Scientist: The target is the amidase domain of Drosophila melanogaster peptidoglycan-recognition protein LE.

Target sequence: PVKYVVILHTATESSEKRAINVRLIRDMQCFHIESRGWNDIAYNFLVGCDGNIYEGRGWKTVGAHTLGYNRISLGISFIGCFMKELPTADALNMCRNLLARGVEDGHISTDYRLICHCQCNSTESPG

Starting nanobody, numbered sequentially along its chain: DVQLVESGGGLVQPGGSLRLSCAASGRPLSRYNNGWFRQAPGKEREFIGAIVFIGGGTYYAVSEKGRFTISRDNSKNTLYLQMNSLRPEDTAVYYCAAQNPFPADENADYWDYWGQGTLVTVSS

Colleague: All structures and binding outcomes here are computed, and none has been measured experimentally.

Scientist: Is the first step, Q99W with F102Y in the binder's CDR3, favourable or unfavourable for binding?

Colleague: Unfavourable, by prediction. Gln99 only grazes target Leu67, while Phe102 rests against target His117. Both replacements are larger, so crowding is possible, but the variant cannot be placed reliably. The starting design remains the parent sequence.

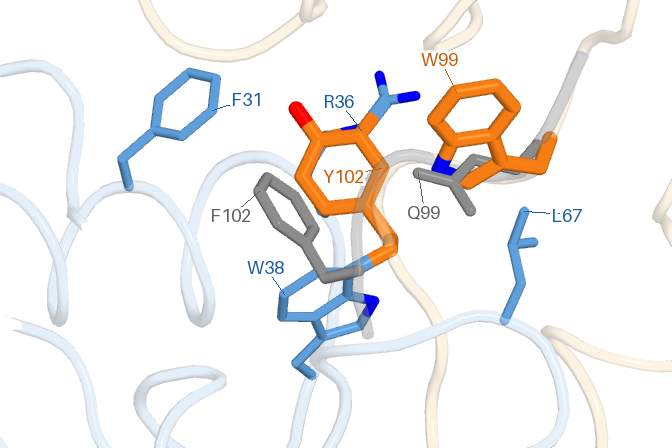
F102Y and Q99W near target Phe31, Arg36, Trp38 and Leu67, with the old binder overlaid on the new pose, old side chains gray, new ones orange and target residues blue. Only one of the repeated predictions is pictured each time, with dashes for its possible hydrogen bonds; only those that persist from model to model count as bonds in the text.

Scientist: Do N100E, F102L and A104S improve complementarity at the interface?

Colleague: No, predicted binding is about unchanged, so they are dropped. In CDR3, Asn100 has no steady partner, while Ala104's backbone hydrogen-bonds to target Ala64, His65, Thr66 and Asn70. Serine might preserve those bonds and leucine might replace phenylalanine's packing, though the new pose is uncertain.

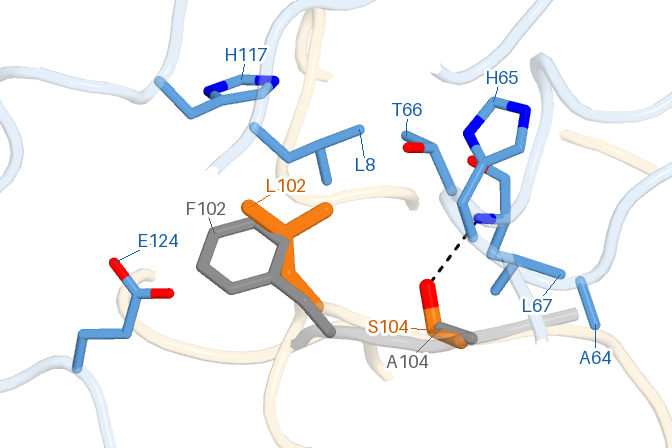
A104S and F102L with target Ala64, His65, Thr66 and His117.

Scientist: Which direction does affinity move with E106Q?

Colleague: Downward, in the model. Glu106 in CDR3 forms a salt bridge with target Arg71. Glutamine is similar in size but neutral, suggesting that the charge matters, although its own contacts are unresolved.

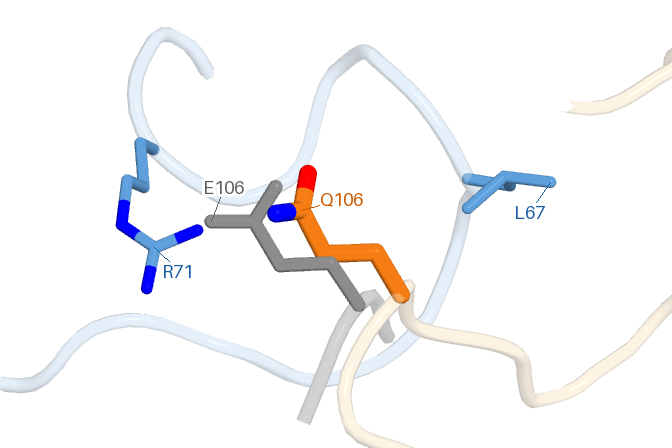
E106Q with target Leu67 and Arg71.

Scientist: Tell me what P103I does to affinity.

Colleague: It lowers predicted affinity slightly. The binder's Pro103 nestles against target Trp38 and Ala42. Isoleucine is also nonpolar, but lacks the ring that may shape this loop. There is no dependable structure to confirm that.

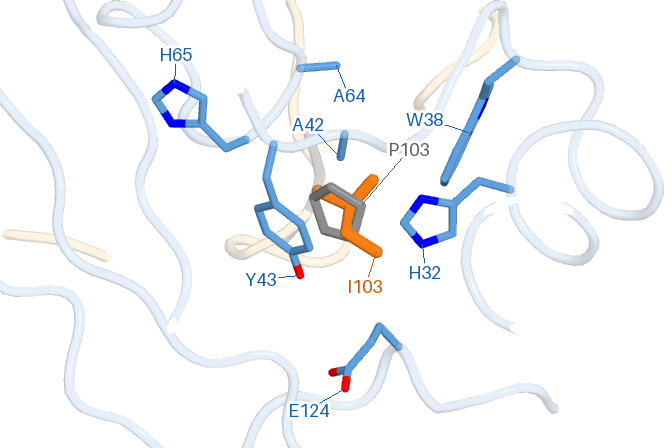
P103I with target Trp38, Ala42 and Tyr43.

Scientist: Do A104Q and D105S hurt binding?

Colleague: Yes, they are predicted to. The binder's Ala104 lies backbone to backbone with a target loop, and Asp105 touches target Ala64 and hydrogen-bonds to Asn70. Extra bulk or the lost carboxylate could disturb that fit, but the variant's placement is unclear.

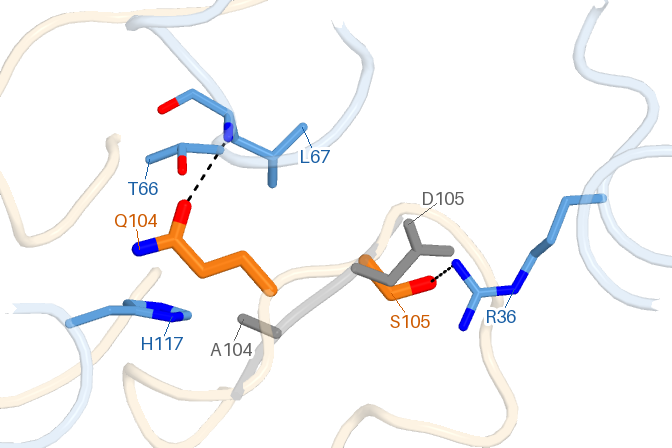
A104Q and D105S, old binder overlaid on the new pose, with target Arg36, Thr66, Leu67 and His117.

Scientist: Summarise the binding consequence of F102S.

Colleague: Enhanced predicted binding, making this the parent sequence. Serine keeps the contact with target His117 and adds a hydrogen bond to the backbone of His65. Nearby, binder Pro101 gains a backbone hydrogen bond to His117, and Ala104 settles against target Thr66 and Leu67. A small polar residue seems to let CDR3 sit closer.

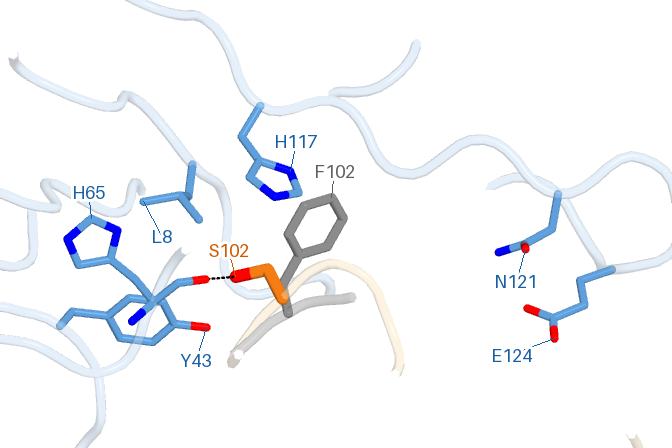
F102S with target Tyr43, His65 and His117.

Scientist: Is S102D favourable or unfavourable?

Colleague: Strongly unfavourable in the prediction, with no trustworthy pose. The space serine occupies by target His65 and His117 may be unable to compensate for burying a charge.

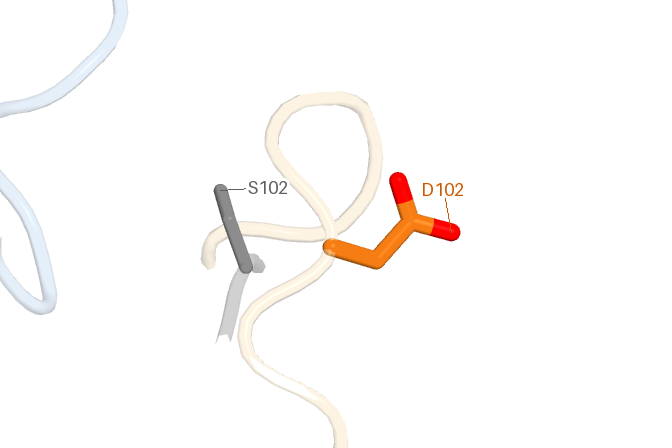
S102D, old binder overlaid on the new pose, with no target residue within drawing range.

Scientist: Does I54W, in CDR2, improve complementarity?

Colleague: No, modelled binding worsens. Isoleucine touches target His117, while tryptophan also reaches Ile115, Cys116 and Ser122, and binder Pro101 gains packing against His117. These added contacts don't explain the loss.

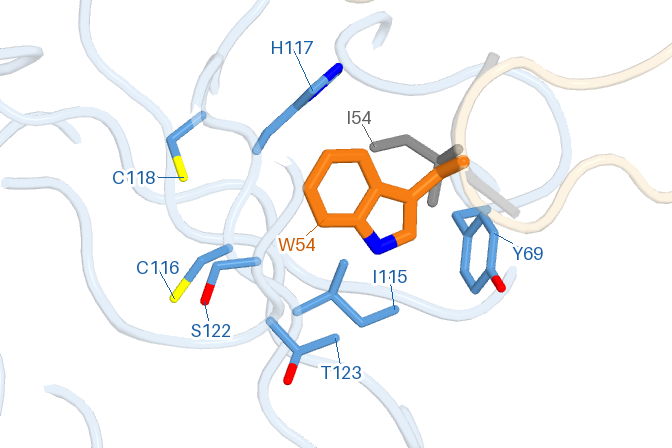
I54W with target Ile115, Cys116, His117 and Ser122.

Scientist: Which way does affinity move with S102R?

Colleague: Sharply downward, as computed. Arginine is probably too long, or too costly to strip of water, where serine meets target His65 and His117. Its position is unresolved, but both charges fare badly here.

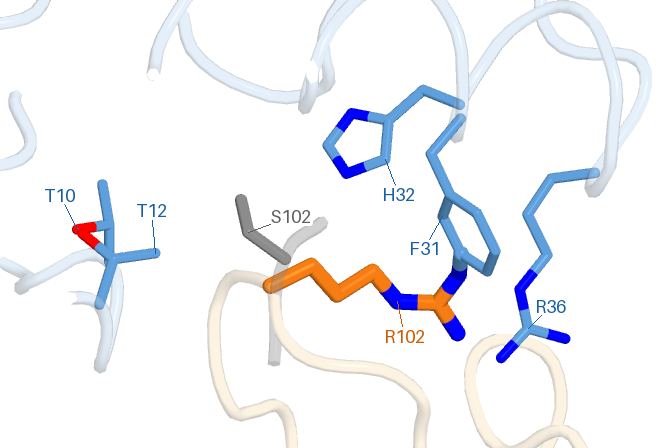
S102R, old binder overlaid on the new pose, with target Phe31, His32 and Arg36.

Scientist: What do G57S, N100E and S102L do to affinity?

Colleague: They lower predicted affinity greatly and leave the pose in doubt. Binder Gly57 and Asn100 have no lasting target contacts. Leucine lacks serine's hydroxyl, so losing the bond to target His65 is a plausible cause, though this step doesn't isolate it.

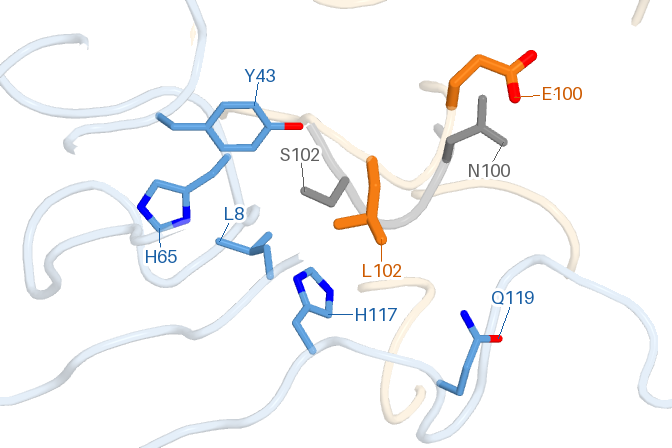
S102L and N100E with target His65, His117 and Gln119.

Scientist: Does P101N hurt binding?

Colleague: Yes, severely, by prediction. Binder Pro101 bonds to target His117 through its backbone, which asparagine could also do in principle. Proline's rigidity may hold that backbone in place, although no reliable structure emerges for the variant.

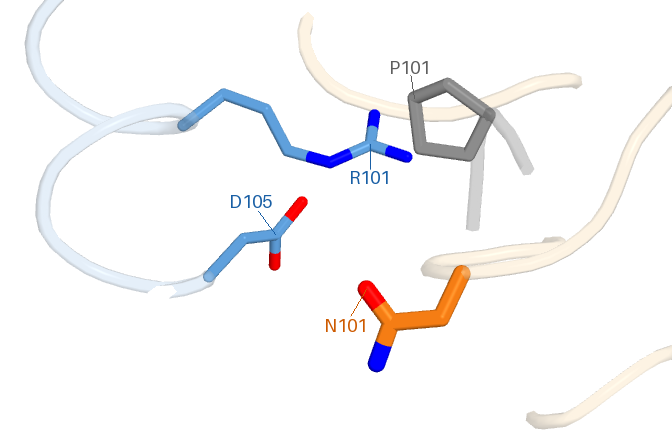
P101N, old binder overlaid on the new pose, with the target's Arg101 and Asp105.

Scientist: Summarise the consequence of Y59L, P101Q and A104N.

Colleague: Greatly reduced predicted binding, without a settled pose. Tyr59 in CDR2 lies against target Leu67 and Gly68, while binder Pro101 and Ala104 supply backbone hydrogen bonds. Each swap alters a contact residue, so any could contribute.

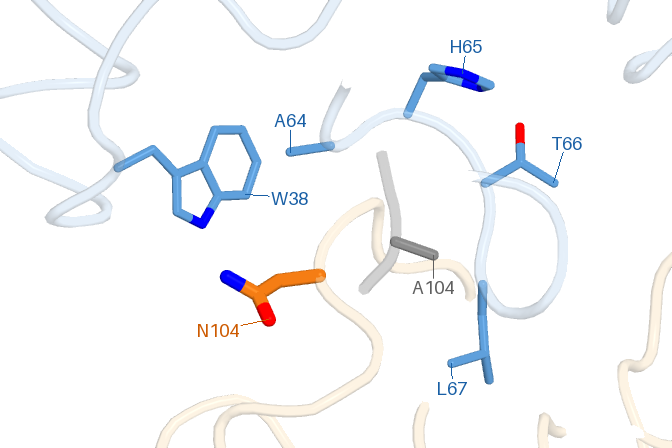
A104N with target Trp38, Ala64, His65, Thr66 and Leu67.

Scientist: Are R31Y, Y59T and D105I favourable or unfavourable?

Colleague: Unfavourable in the model, and the binder docks differently. Arg31 in CDR1 only brushes target Asn121, whereas Tyr31 meets target Asn97, Ala100, Arg101 and Glu104, hydrogen-bonding with the latter two. Binder positions 59 and 105 lose their hold on the target loop around Leu67, and the new patch apparently doesn't compensate.

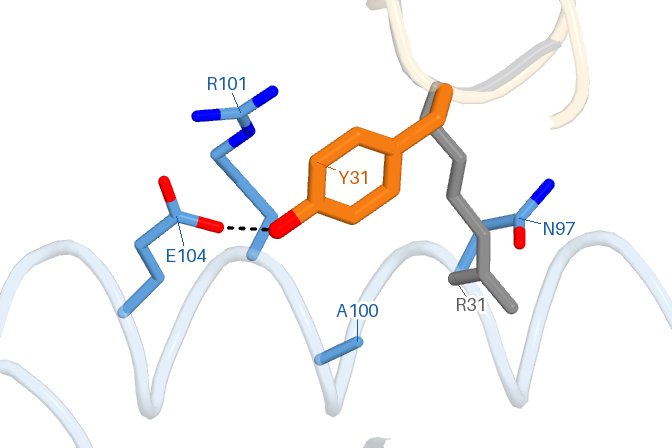
R31Y, old binder overlaid on the new pose, with target Asn97, Ala100, Arg101 and Glu104.

Scientist: Do G55D, N107S and Y110F improve complementarity?

Colleague: Yes, predicted binding improves greatly, and all three join F102S in the parent sequence. Asp55 in CDR2 hydrogen-bonds to target Tyr69, where glycine had no steady contact. Position 107 has no regular partner before or after. Phe110 in CDR3 stays against target Trp38 and Ala64 but loses tyrosine's hydrogen bond to Arg57, and binder Ala104 loses its packing against target Thr66. The Tyr69 bond may explain the gain, but no swap is tested alone.

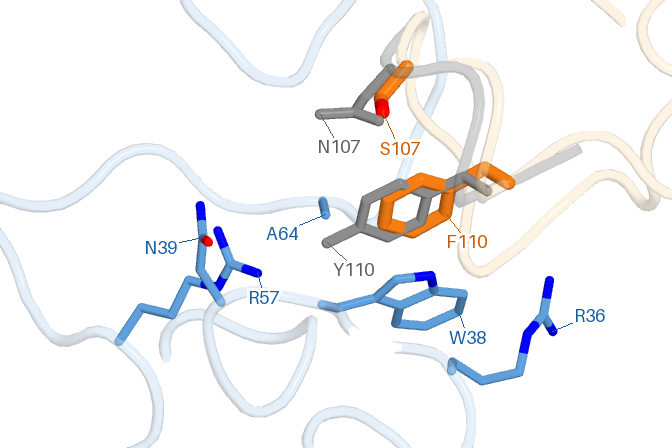
Y110F and N107S with target Trp38, Arg57 and Ala64.

Scientist: Which direction does affinity move with I54V and F110V?

Colleague: Slightly upward, as modelled, and both enter the parent sequence. Binder Ile54 by now touches target Thr66, Tyr69, Ile115 and His117, and valine keeps all but Ile115. Val110 retains target Trp38 and trades Ala64 for Arg36, on a helix. Binder Asp105 gains packing and a hydrogen bond with Trp38, giving up its bond to target Asn70. Smaller nonpolar side chains may ease the fit.

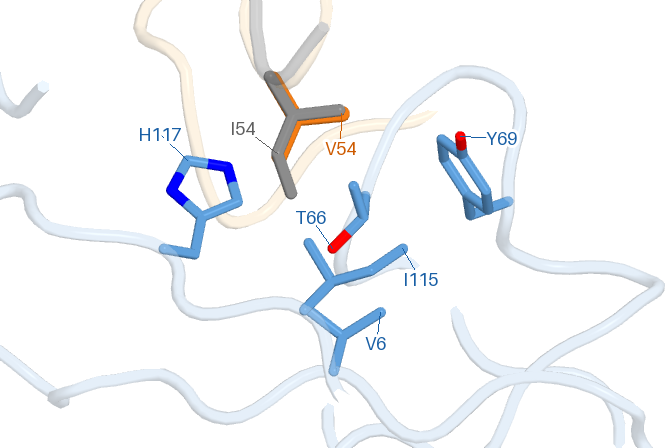
I54V with target Thr66, Tyr69, Ile115 and His117.

Scientist: Tell me what F53R, N100A and S102D do to affinity.

Colleague: They lower predicted affinity steeply, with no credible pose. In the parent sequence, Phe53 and Ser102 both touch target His117, the serine now hydrogen-bonds to target Gln119, and Asn100 still lacks a partner. The loss matches S102D alone, though the other swaps may contribute.

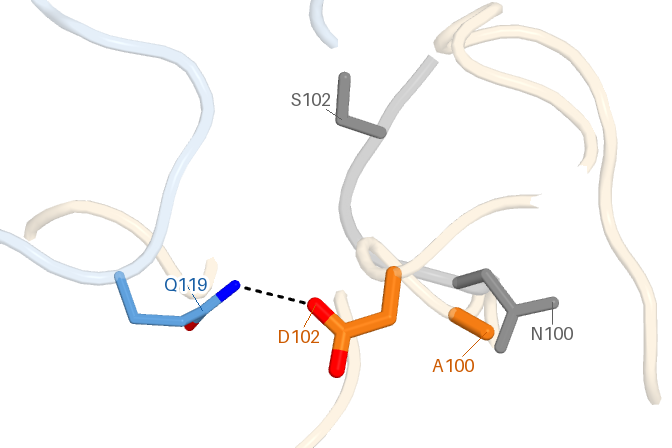
S102D and N100A, old binder overlaid on the new pose, with target Gln119.

Scientist: Which design comes out best?

Colleague: The one carrying I54V, G55D, F102S, N107S and Y110V. It is predicted to bind far better than the start, with moderate confidence in its interface.

Its sequence is: DVQLVESGGGLVQPGGSLRLSCAASGRPLSRYNNGWFRQAPGKEREFIGAIVFVDGGTYYAVSEKGRFTISRDNSKNTLYLQMNSLRPEDTAVYYCAAQNPSPADESADVWDYWGQGTLVTVSS

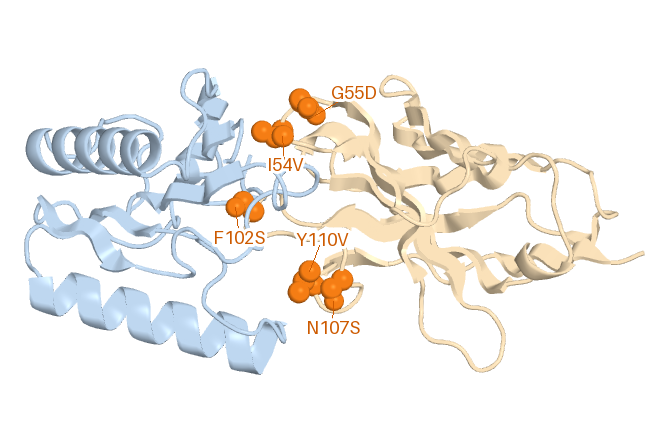
The whole final complex, target pale blue and binder pale orange, with side chains that differ from the start as orange spheres.

Scientist: What does this target want from a binder?

Colleague: The predictions favour a CDR3 lying close along the target loop from Ala64 to Arg71. That means prolines at 101 and 103, a small, uncharged, polar serine at 102, and backbone hydrogen bonds from Ala104. Binder Glu106 and Asp112 pair with target Arg71 and Arg36 respectively, while Asp105 and a nonpolar residue at 110 meet target Trp38.

Around that core, binder Asn33, Val52, Tyr59 and Trp111 surround target Leu67. Phe53 and a compact nonpolar residue at 54 lie against target His117, and Asp55 offers a hydrogen bond to target Tyr69.

The predictions disfavour charge or bulk at 102, replacing Pro101, neutralising Glu106 and placing tryptophan at 54, even though it touches more of the target.